Tuning an antibody against a DUF6922 protein

The target is a DUF6922 domain-containing protein from Chloroflexota: MSAIPISLKPFFQEYDINKLSAEKDAHTIIERVLQFGNRQEIKWLFSTYASKSIIEWINQFGEDKLPQPHLNFWQIVLDIKDE

The starting binder is an antibody Fv: VH: QVQLVQSGAEVKKPGSSVKVSCKASGGNFSKHKIGWVRQAPGQGLEWVGSVIPLFGFTNYARKFQGRVTITADKSSNIAYMELTSLRFEDTAVYYCARSGRYRDSSGSVYYTLAMEVWGQGTTVTVSS VL: QSALTQPPSASGSPGQSVTISCTGTYNDVDLIDFVSWYQQHAGKVPKLMIFEVSKRPSGVPDRFSGSKSGNTASLTVSGLQAEDEADYYCSSFDFADFSFVFGGGTKLTVL

Predicted starting complex, target first:
């Protein structure tokens, strides 16, 4: 798995980003990159995790974890759900 | 029934620009992806770029980056593709296409990543 | 160079089955999971036949089917008819760049 981009550090202030694991901490990383990531960090996310896994995460946790308009944006971009 | 109606054929000189319009009628436009696909004579389909009108979210094929601008007017349901610095190899039919909607067996509706509704095409000829 | 590779031609006799392949590049494991297929008759606009590997839009006959195995998606046309003679393009979506890609197309001839 790719190293976590250091540019994400501001969004993980309660963690030591050097100790985060893309494998172990996937849930938190997916949540914060989908909410706060810039285009390059989003590219890293989709290069690091299978797209089906990210889609499944949004389907399972998106309503609780992603505020609008972020949820609606990802639903349209990824062809997940209308409304 | 959704229809995409494109602007008419254009004949342009090298180095000039062309702006093709695509108007959606009979359906929702703003939440769909609107893509632009071209086909040179005797050649295959080539993606140019796309926009999601609701967010103004655009993506361009690397080949066209810097020469293409895709925009949309949500209120009028019109998308535009402008290609600048035209070359002879830009001679092609330019299609707009809208992403589809899919209803599964449970009744849930999804927007697809595929281009389901296609415009009639706009022939752009670059000639001196 | 397209990230999706198709054979330039395929052929079959009426009533037979023909399969057209669409092979993705090596390390893009998600590319094949979102393949769509388009049919284009000469002088006509493309028509969506299959999306998300195996799903058919309303109005597409069930003799058109899609599948995948490994890094290859396939379009199978069974019960081949004269009107199936057309160009067929695979396409997919690259989630890292939010871009579409088309294969080079396959000319299907009905013998």
């Amino acid at each position: 798995m790719s190293a976590i981009p250091i540019s994400l550090k501001p969004f993980f202030q309660e963690y030591d980003i050097n100790k985060l694991s893309a494998e172990k901490d996937a849930h938190t990383i997916i949540e914060r990159v989908l909410q706060f990531g810039n285009r390059q960090e989003i590219k890293w996310l989709f290069s690091t995790y299978a797209s089906k896994s990210i889609i499944e995460w949004i389907n399972q946790f998106g309503e609780d974890k992603l505020p609008q308009p972020h949820l609606n944006f990802w639903q349209i971009v990824l062809d997940i759900k209308d409304e | 029934q959704v229809q995409l109606v494109q602007s008419g054929a254009e004949v342009k000189k090298p180095g000039s620009s062309v702006k093709v319009s695509c108007k959606a009628s009979g359906g929702n436009f703003s939440k769909h992806k609107i893509g632009w696909v071209r086909q040179a004579p005797g050649q295959g389909l080539e993606w140019v770029g796309s926009v999601i009108p609701l967010f103004g979210f655009t993506n361009y094929a690397r080949k066209f980056q810097g020469r293409v601008t895709i925009t949309a007017d949500k209120s009028s349901n019109i998308a535009y593709m402008e290609l600048t610095s035209l070359r002879f190899e830009d001679t092609a039919v330019y299609y707009c296409a809208r992403s589809g909607r899919y209803r599964d067996s449970s009744g849930s509706v999804y927007y697809t990543l595929a281009m389901e509704v296609w415009g009639q095409g706009t022939t752009v000829t670059v000639s001196s | 160079q397209s990230a999706l590779t198709q054979p330039p031609s395929a052929s079959g006799s009426p009533g037979q089955s023909v399969t057209i392949s669409c092979t993705g590049t090596y390390n893009d494991v998600d590319l094949i999971d979102f393949v769509s297929w388009y049919q284009q008759h000469a002088g006509k606009v493309p028509k969506l036949m299959i999306f998300e590997v195996s799903k058919r839009p309303s109005g597409v006959p069930d003799r058109f089917s899609g599948s995948k195995s490994g890094n290859t998606a396939s379009l199978t046309v069974s019960g081949l008819q004269a009107e199936d003679e057309a160009d067929y393009y695979c396409s997919s979506f690259d989630f890292a760049d939010f871009s579409f890609v088309f294969g080079g197309g396959t000319k299907l001839t009905v013998l």

The site spans two largely helical stretches of the target, Arg39 to Lys52 and Phe73 to Asp82, which mix hydrophobic and charged residues. Binder residues carry H: or L: for the heavy or light chain and are numbered sequentially along each; target residues have no prefix. Every structure and outcome here is computed, and none is measured. Each candidate is compared with its parent, the best design so far.

What is the predicted verdict on H:Leu54 to Ile with H:Thr112 to His: tighter, looser or the same? About the same. These swaps reshape a hydrophobic side chain in CDR-H2 and add a polar ring in CDR-H3. Neither design can be placed reliably on the target, and the starting design remains the parent.

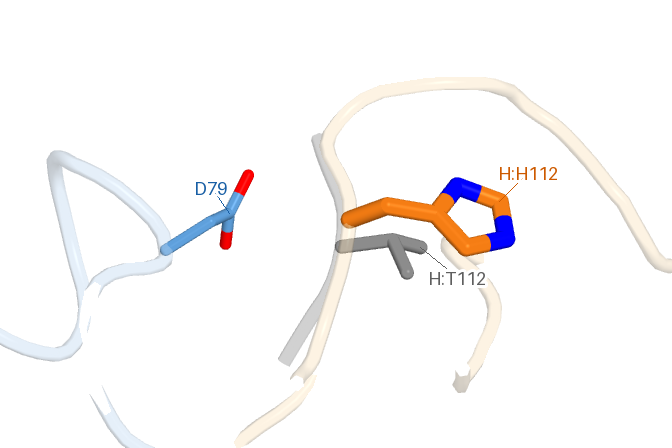
H:Thr112 to His near Asp79, with the old side chain gray, the new one orange and the target blue. Dashes in these pictures mark polar contacts in a single prediction; only those that persist from model to model count as bonds in the text.

Is L:Asp33 to Trp with L:Phe93 to Tyr a predicted gain, loss or neutral change? A loss, so both are dropped. CDR-L1 trades a charge for a bulky ring and CDR-L3 gains a hydroxyl, but there are no trustworthy contacts to explain the result.

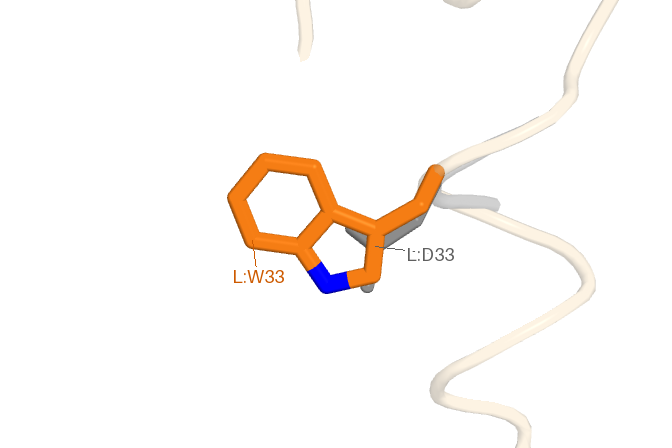
L:Asp33 to Trp, with the parent overlaid on the candidate's pose and no target residue close enough to draw.

Would you expect H:Phe55 to Ile with L:Val29 to Leu to bind more tightly or more loosely? More tightly, in the prediction. A defined pose emerges, with H:Ile55 against Phe73 and Ile76, and L:Leu29 along Thr48, Tyr49 and Ala50. Less bulk at the first position and more reach at the second may improve the fit, though the credit cannot be divided. This becomes the parent.

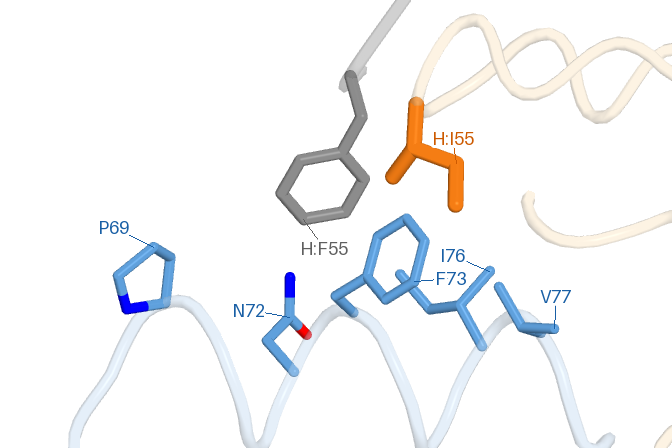
H:Phe55 to Ile beside Phe73, Ile76 and Val77.

Is combining L:Leu29 to Val, L:Asp30 to Asn and L:Phe98 to Leu a predicted upgrade? No, a downgrade. L:Val29 loses steady contact, while L:Asn30 preserves the hydrogen bonds to Ser51 and adds one to the Phe46 backbone. L:Phe98 nestles among Ile42, Phe46, Trp74 and Val77, but leucine reaches only Val77. Lost packing probably outweighs new heavy-chain contacts with Asp79 and Lys81. The parent stays.

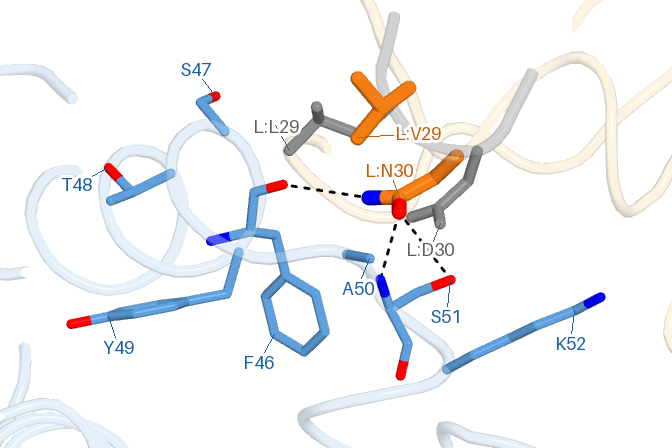
L:Asp30 to Asn and L:Leu29 to Val along Phe46 through Lys52.

Tighter, looser or the same for H:Ile55 to Val, L:Phe34 to Ala and L:Asp97 to Ser? Far looser, as modelled. The swaps shorten the side chain facing Phe73 and Ile76, remove a ring beside Lys52, and take away the charge paired with Lys43. Any could contribute, and the pose becomes uncertain. None is kept.

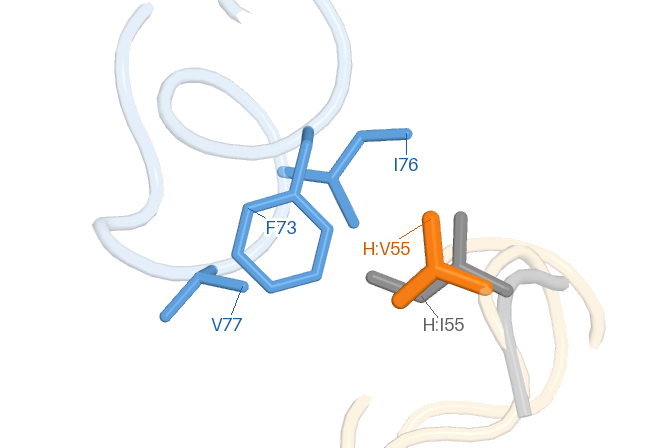
H:Ile55 to Val, overlaid on the parent's pose near Phe73, Ile76 and Val77.

How would you label H:Ile55 to Leu with H:Tyr111 to Arg: gain, loss or neutral? A predicted gain. H:Leu55 still meets Phe73 and Ile76. In CDR-H3, where tyrosine simply rests against Asp79, arginine forms salt bridges with Asp79 and Asp82 and a hydrogen bond to the Gln75 backbone. Matching this acidic loop with a positive charge is the likely benefit, although the swap is not tested alone. Both carry forward.

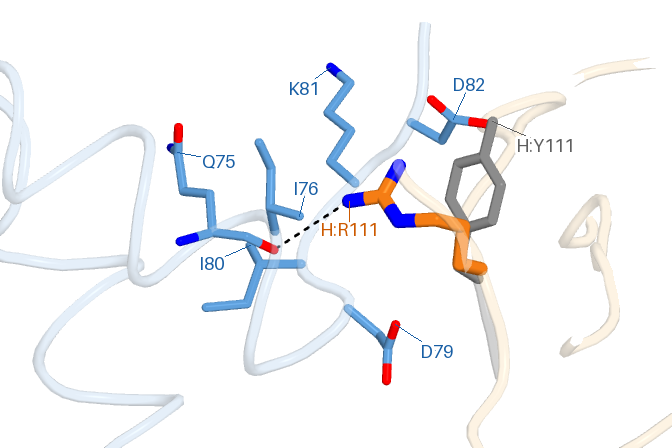
H:Tyr111 to Arg near Gln75, Asp79 and Asp82.

Do H:Arg101 to Gln, H:Leu113 to Ile and L:Ala96 to Pro make an upgrade? Yes, a predicted upgrade. Before and after, H:101 has no lasting contact and H:113 only grazes Asp79. Proline, however, settles against Lys43, Phe46 and Ser47, which alanine merely brushes, and neighbouring L:Asp97 gains packing with Lys43. The ring may fill space and stiffen CDR-L3. All three swaps enter the parent.

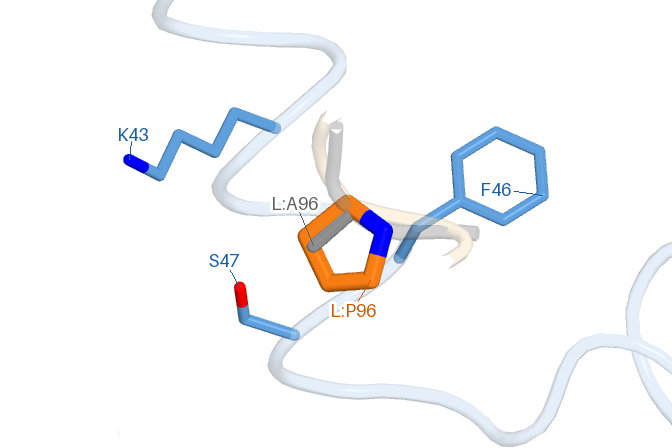
L:Ala96 to Pro facing Lys43, Phe46 and Ser47.

What is the verdict on H:Phe57 to Trp, L:Leu29 to Phe and L:Phe95 to Pro? Far looser predicted binding, so the parent stands. With no dependable pose, the cause is conjecture. Proline removes the aromatic ring lying against Phe46, Ser51 and Leu78, while H:Trp57 may crowd Arg39, Phe73 and Val77, and L:Phe29 may be too bulky beside Tyr49.

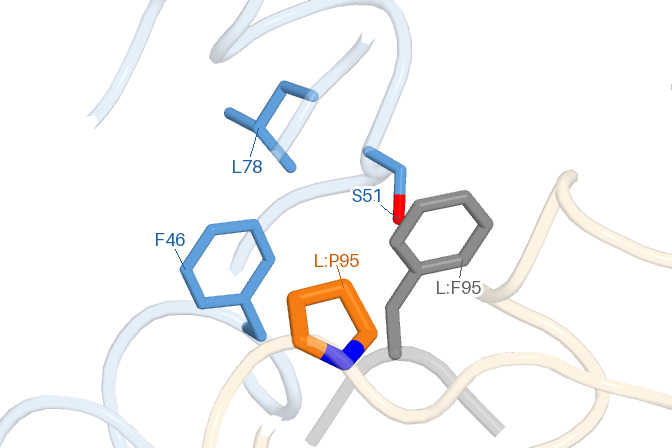
L:Phe95 to Pro near Phe46, Ser51 and Leu78.

Gain, loss or neutral for L:Asp30 to Ser, L:Asp33 to Thr and L:Phe95 to Val? A large predicted loss, and the candidate is discarded. Its placement is unresolved. L:Asp33 only skims Lys52 in the parent, so the likelier costs are disturbing L:Asp30's hydrogen bonds to Ser51 and removing the L:Phe95 ring.

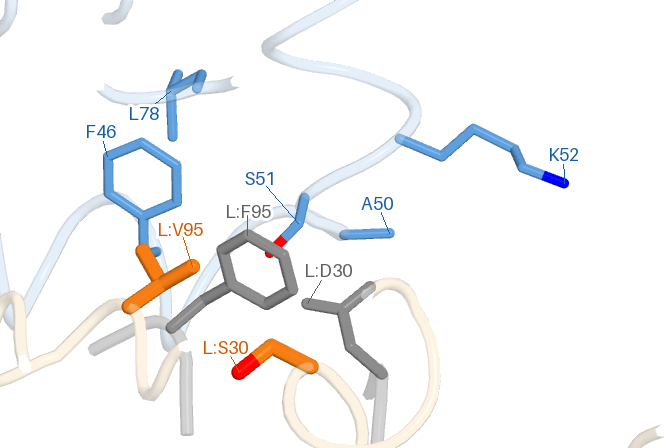
L:Phe95 to Val and L:Asp30 to Ser around Phe46, Ser51 and Leu78.

Would H:Leu54 to Asp with L:Phe95 to Val bind more tightly or more loosely than the parent? Much more loosely, by computation. H:Asp54 gives up a faint touch on Ile76, and L:Val95 keeps Phe46 and Leu78 but loses Ser51. H:Ile113 gains contacts with Leu78 and Asp79, yet H:Phe57 leaves Val77 and L:Leu29 leaves Tyr49, suggesting that the binder sits differently. Neither swap survives.

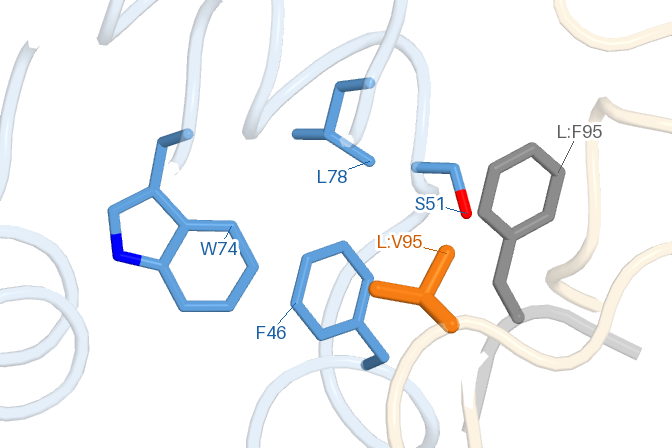
L:Phe95 to Val among Phe46, Ser51, Trp74 and Leu78.

Is the set H:Phe57 to His, H:Asp104 to Glu and L:Asp33 to Lys an upgrade? No, a steep predicted downgrade, and it is dropped. No clear pose forms. Both aspartates contribute little direct contact, whereas H:Phe57 lies against Arg39, Phe73 and Val77. Polar histidine may suit that patch poorly, and L:Lys33 may repel Lys52.

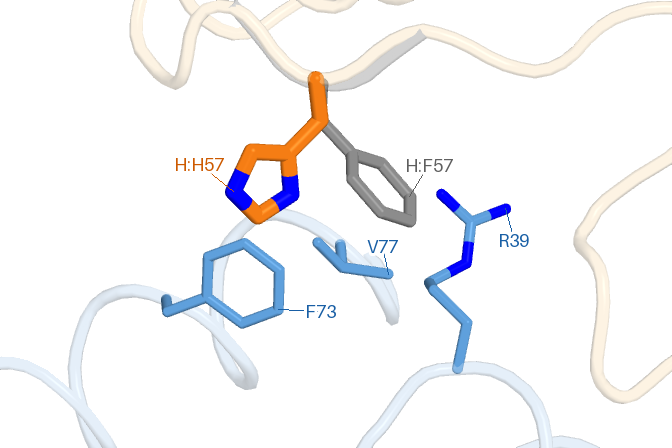
H:Phe57 to His, overlaid on the parent's pose near Arg39, Phe73 and Val77.

Tighter, looser or unchanged with H:Arg111 to Tyr, L:Pro96 to Val and L:Phe98 to Leu? Far looser, in the prediction. The candidate cannot be positioned with confidence. It gives up the charge facing Asp79 and alters residues seated against Phe46, plausibly weakening both chains' hold. The parent is retained.

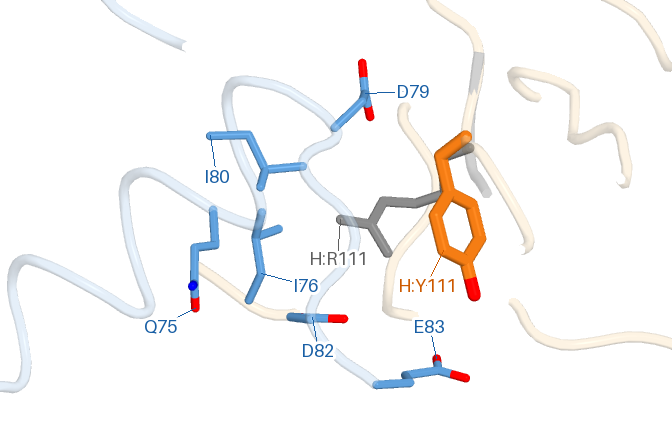
H:Arg111 to Tyr, overlaid on the parent's pose near Gln75, Asp79 and Asp82.

Which label fits H:Leu55 to Phe, L:Asp30 to Pro and L:Asp33 to Glu: gain, loss or neutral? A large computed loss. H:Phe55 touches Asn72 and Phe73 but misses Ile76. Proline forfeits the hydrogen bonds to Ser51, and adjacent L:Leu29 slips off Tyr49 and Ala50. A new salt bridge from L:Glu33 to Lys52 apparently cannot compensate, and the parent stays.

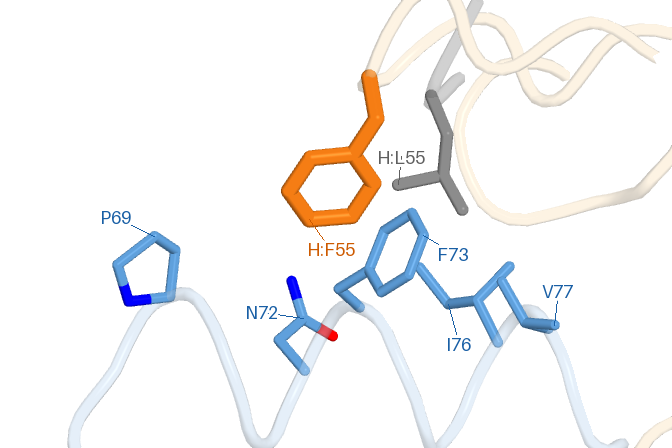
H:Leu55 to Phe beside Asn72, Phe73 and Ile76.

Could you say whether H:Arg111 to Tyr with L:Pro96 to Ala tightens or loosens predicted binding? It loosens it greatly. H:Tyr111 makes a backbone hydrogen bond to Asp79, but the salt bridge and the bond to Gln75 disappear. L:Ala96 scarcely reaches Lys43, and L:Leu29 and L:Asp97 lose packing too. This supports keeping arginine and proline, without showing which matters more.

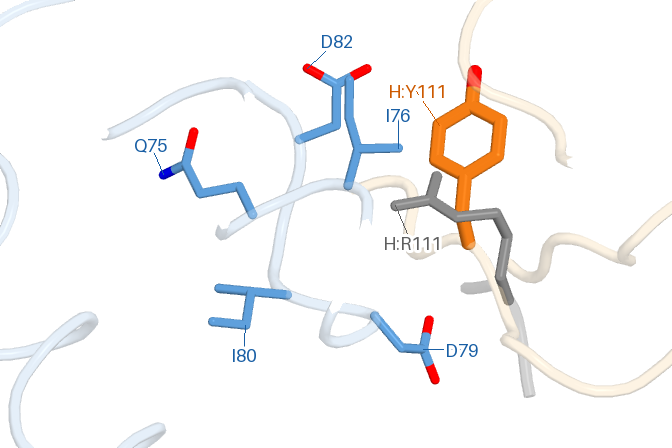
H:Arg111 to Tyr near Gln75, Ile76, Asp79 and Asp82.

Are H:Lys33 to Met, H:Arg111 to His and L:Phe98 to Asp an upgrade? No, a severe predicted downgrade, and none is adopted. The pose is unreliable, but the parent suggests reasons. H:Lys33 in CDR-H1 and H:Arg111 both pair with Asp79, and their replacements carry little or no charge. L:Asp98 would also put an acid into a hydrophobic patch.

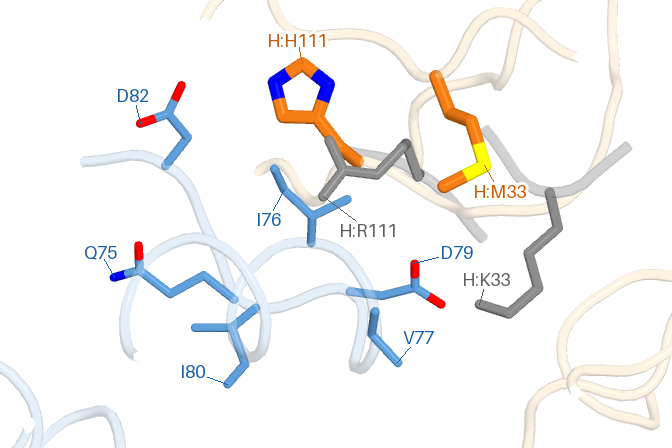
H:Arg111 to His and H:Lys33 to Met around Gln75, Val77 and Asp79.

What verdict goes to L:Phe95 to Asn with L:Phe98 to Tyr? Far looser, as predicted, leaving the parent in place. No convincing pose remains. Both phenylalanines contact the hydrophobic surface around Phe46, where an amide or an added hydroxyl may shed water without finding a hydrogen-bond partner.

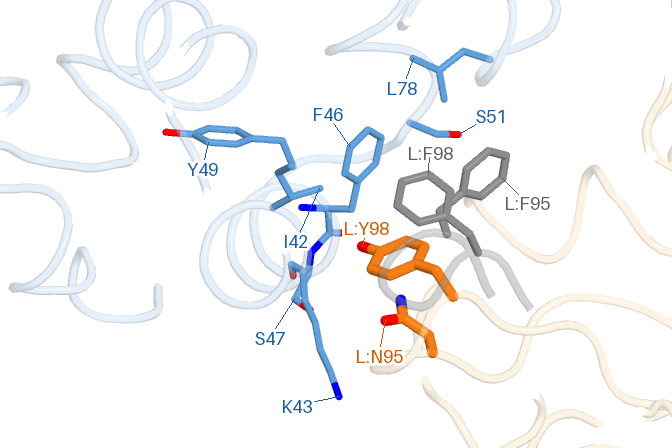
L:Phe98 to Tyr and L:Phe95 to Asn, overlaid on the parent's pose near Ile42, Phe46 and Leu78.

Is H:Phe57 to Tyr with L:Phe98 to Leu a gain, a loss or neutral? A large modelled loss. H:Tyr57 retains Phe73 but loses Arg39 and Val77, while L:Leu98 again holds only Val77, releasing Ile42, Phe46 and Trp74. Poorer coverage of the helices probably explains the drop, and both swaps are rejected.

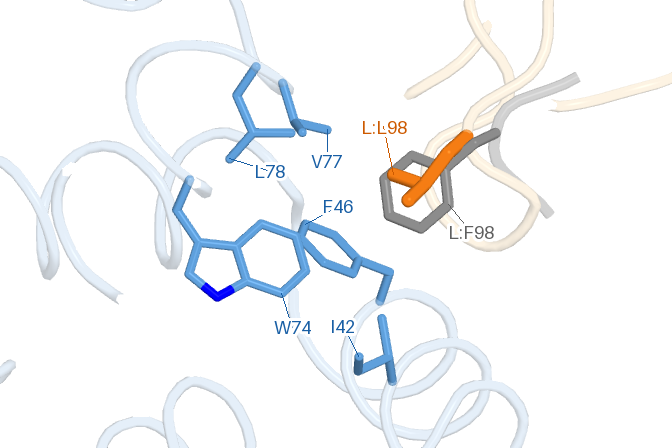
L:Phe98 to Leu among Ile42, Phe46, Trp74 and Val77.

The best design overall carries H:Phe55 to Leu, H:Arg101 to Gln, H:Tyr111 to Arg, H:Leu113 to Ile, L:Val29 to Leu and L:Ala96 to Pro. It has a confidently modelled interface and is predicted to bind far better than the start.

Its sequence is: VH: QVQLVQSGAEVKKPGSSVKVSCKASGGNFSKHKIGWVRQAPGQGLEWVGSVIPLLGFTNYARKFQGRVTITADKSSNIAYMELTSLRFEDTAVYYCARSGQYRDSSGSVYRTIAMEVWGQGTTVTVSS VL: QSALTQPPSASGSPGQSVTISCTGTYNDLDLIDFVSWYQQHAGKVPKLMIFEVSKRPSGVPDRFSGSKSGNTASLTVSGLQAEDEADYYCSSFDFPDFSFVFGGGTKLTVL

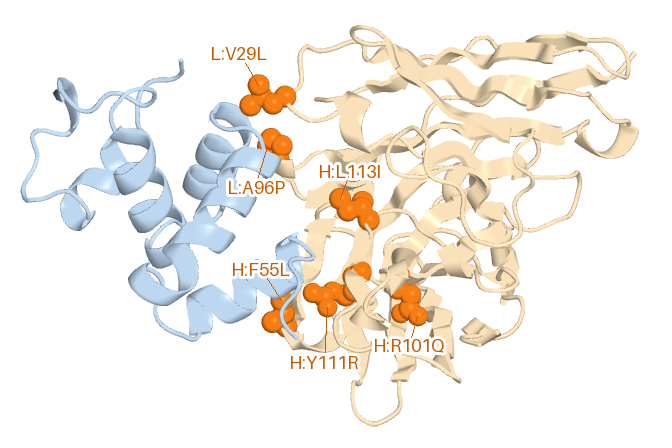
The final complex, with the target pale blue, the binder pale orange and side chains that differ from the start as orange spheres.

Against this target, the predictions favor a hydrophobic center with matched polar groups around it. That means phenylalanines at L:95 and L:98 over the Phe46 patch, another at H:57 against Phe73 and Val77, and an aliphatic residue such as leucine at H:55 beside Ile76. Proline at L:96 and leucine at L:29 extend the packing along Lys43 to Ala50.

Around that center, they favor positive side chains at H:33 and H:111 facing Asp79, with H:Lys31 pairing with Asp82. Aspartate at L:97 complements Lys43, and aspartate at L:30 supplies hydrogen bonds to Ser51.

They argue against shrinking the central phenylalanines or making them polar, shortening L:29, placing proline at L:30, and removing positive charge near Asp79. Because every candidate combines swaps, this overall pattern is better supported than the predicted value of any single residue.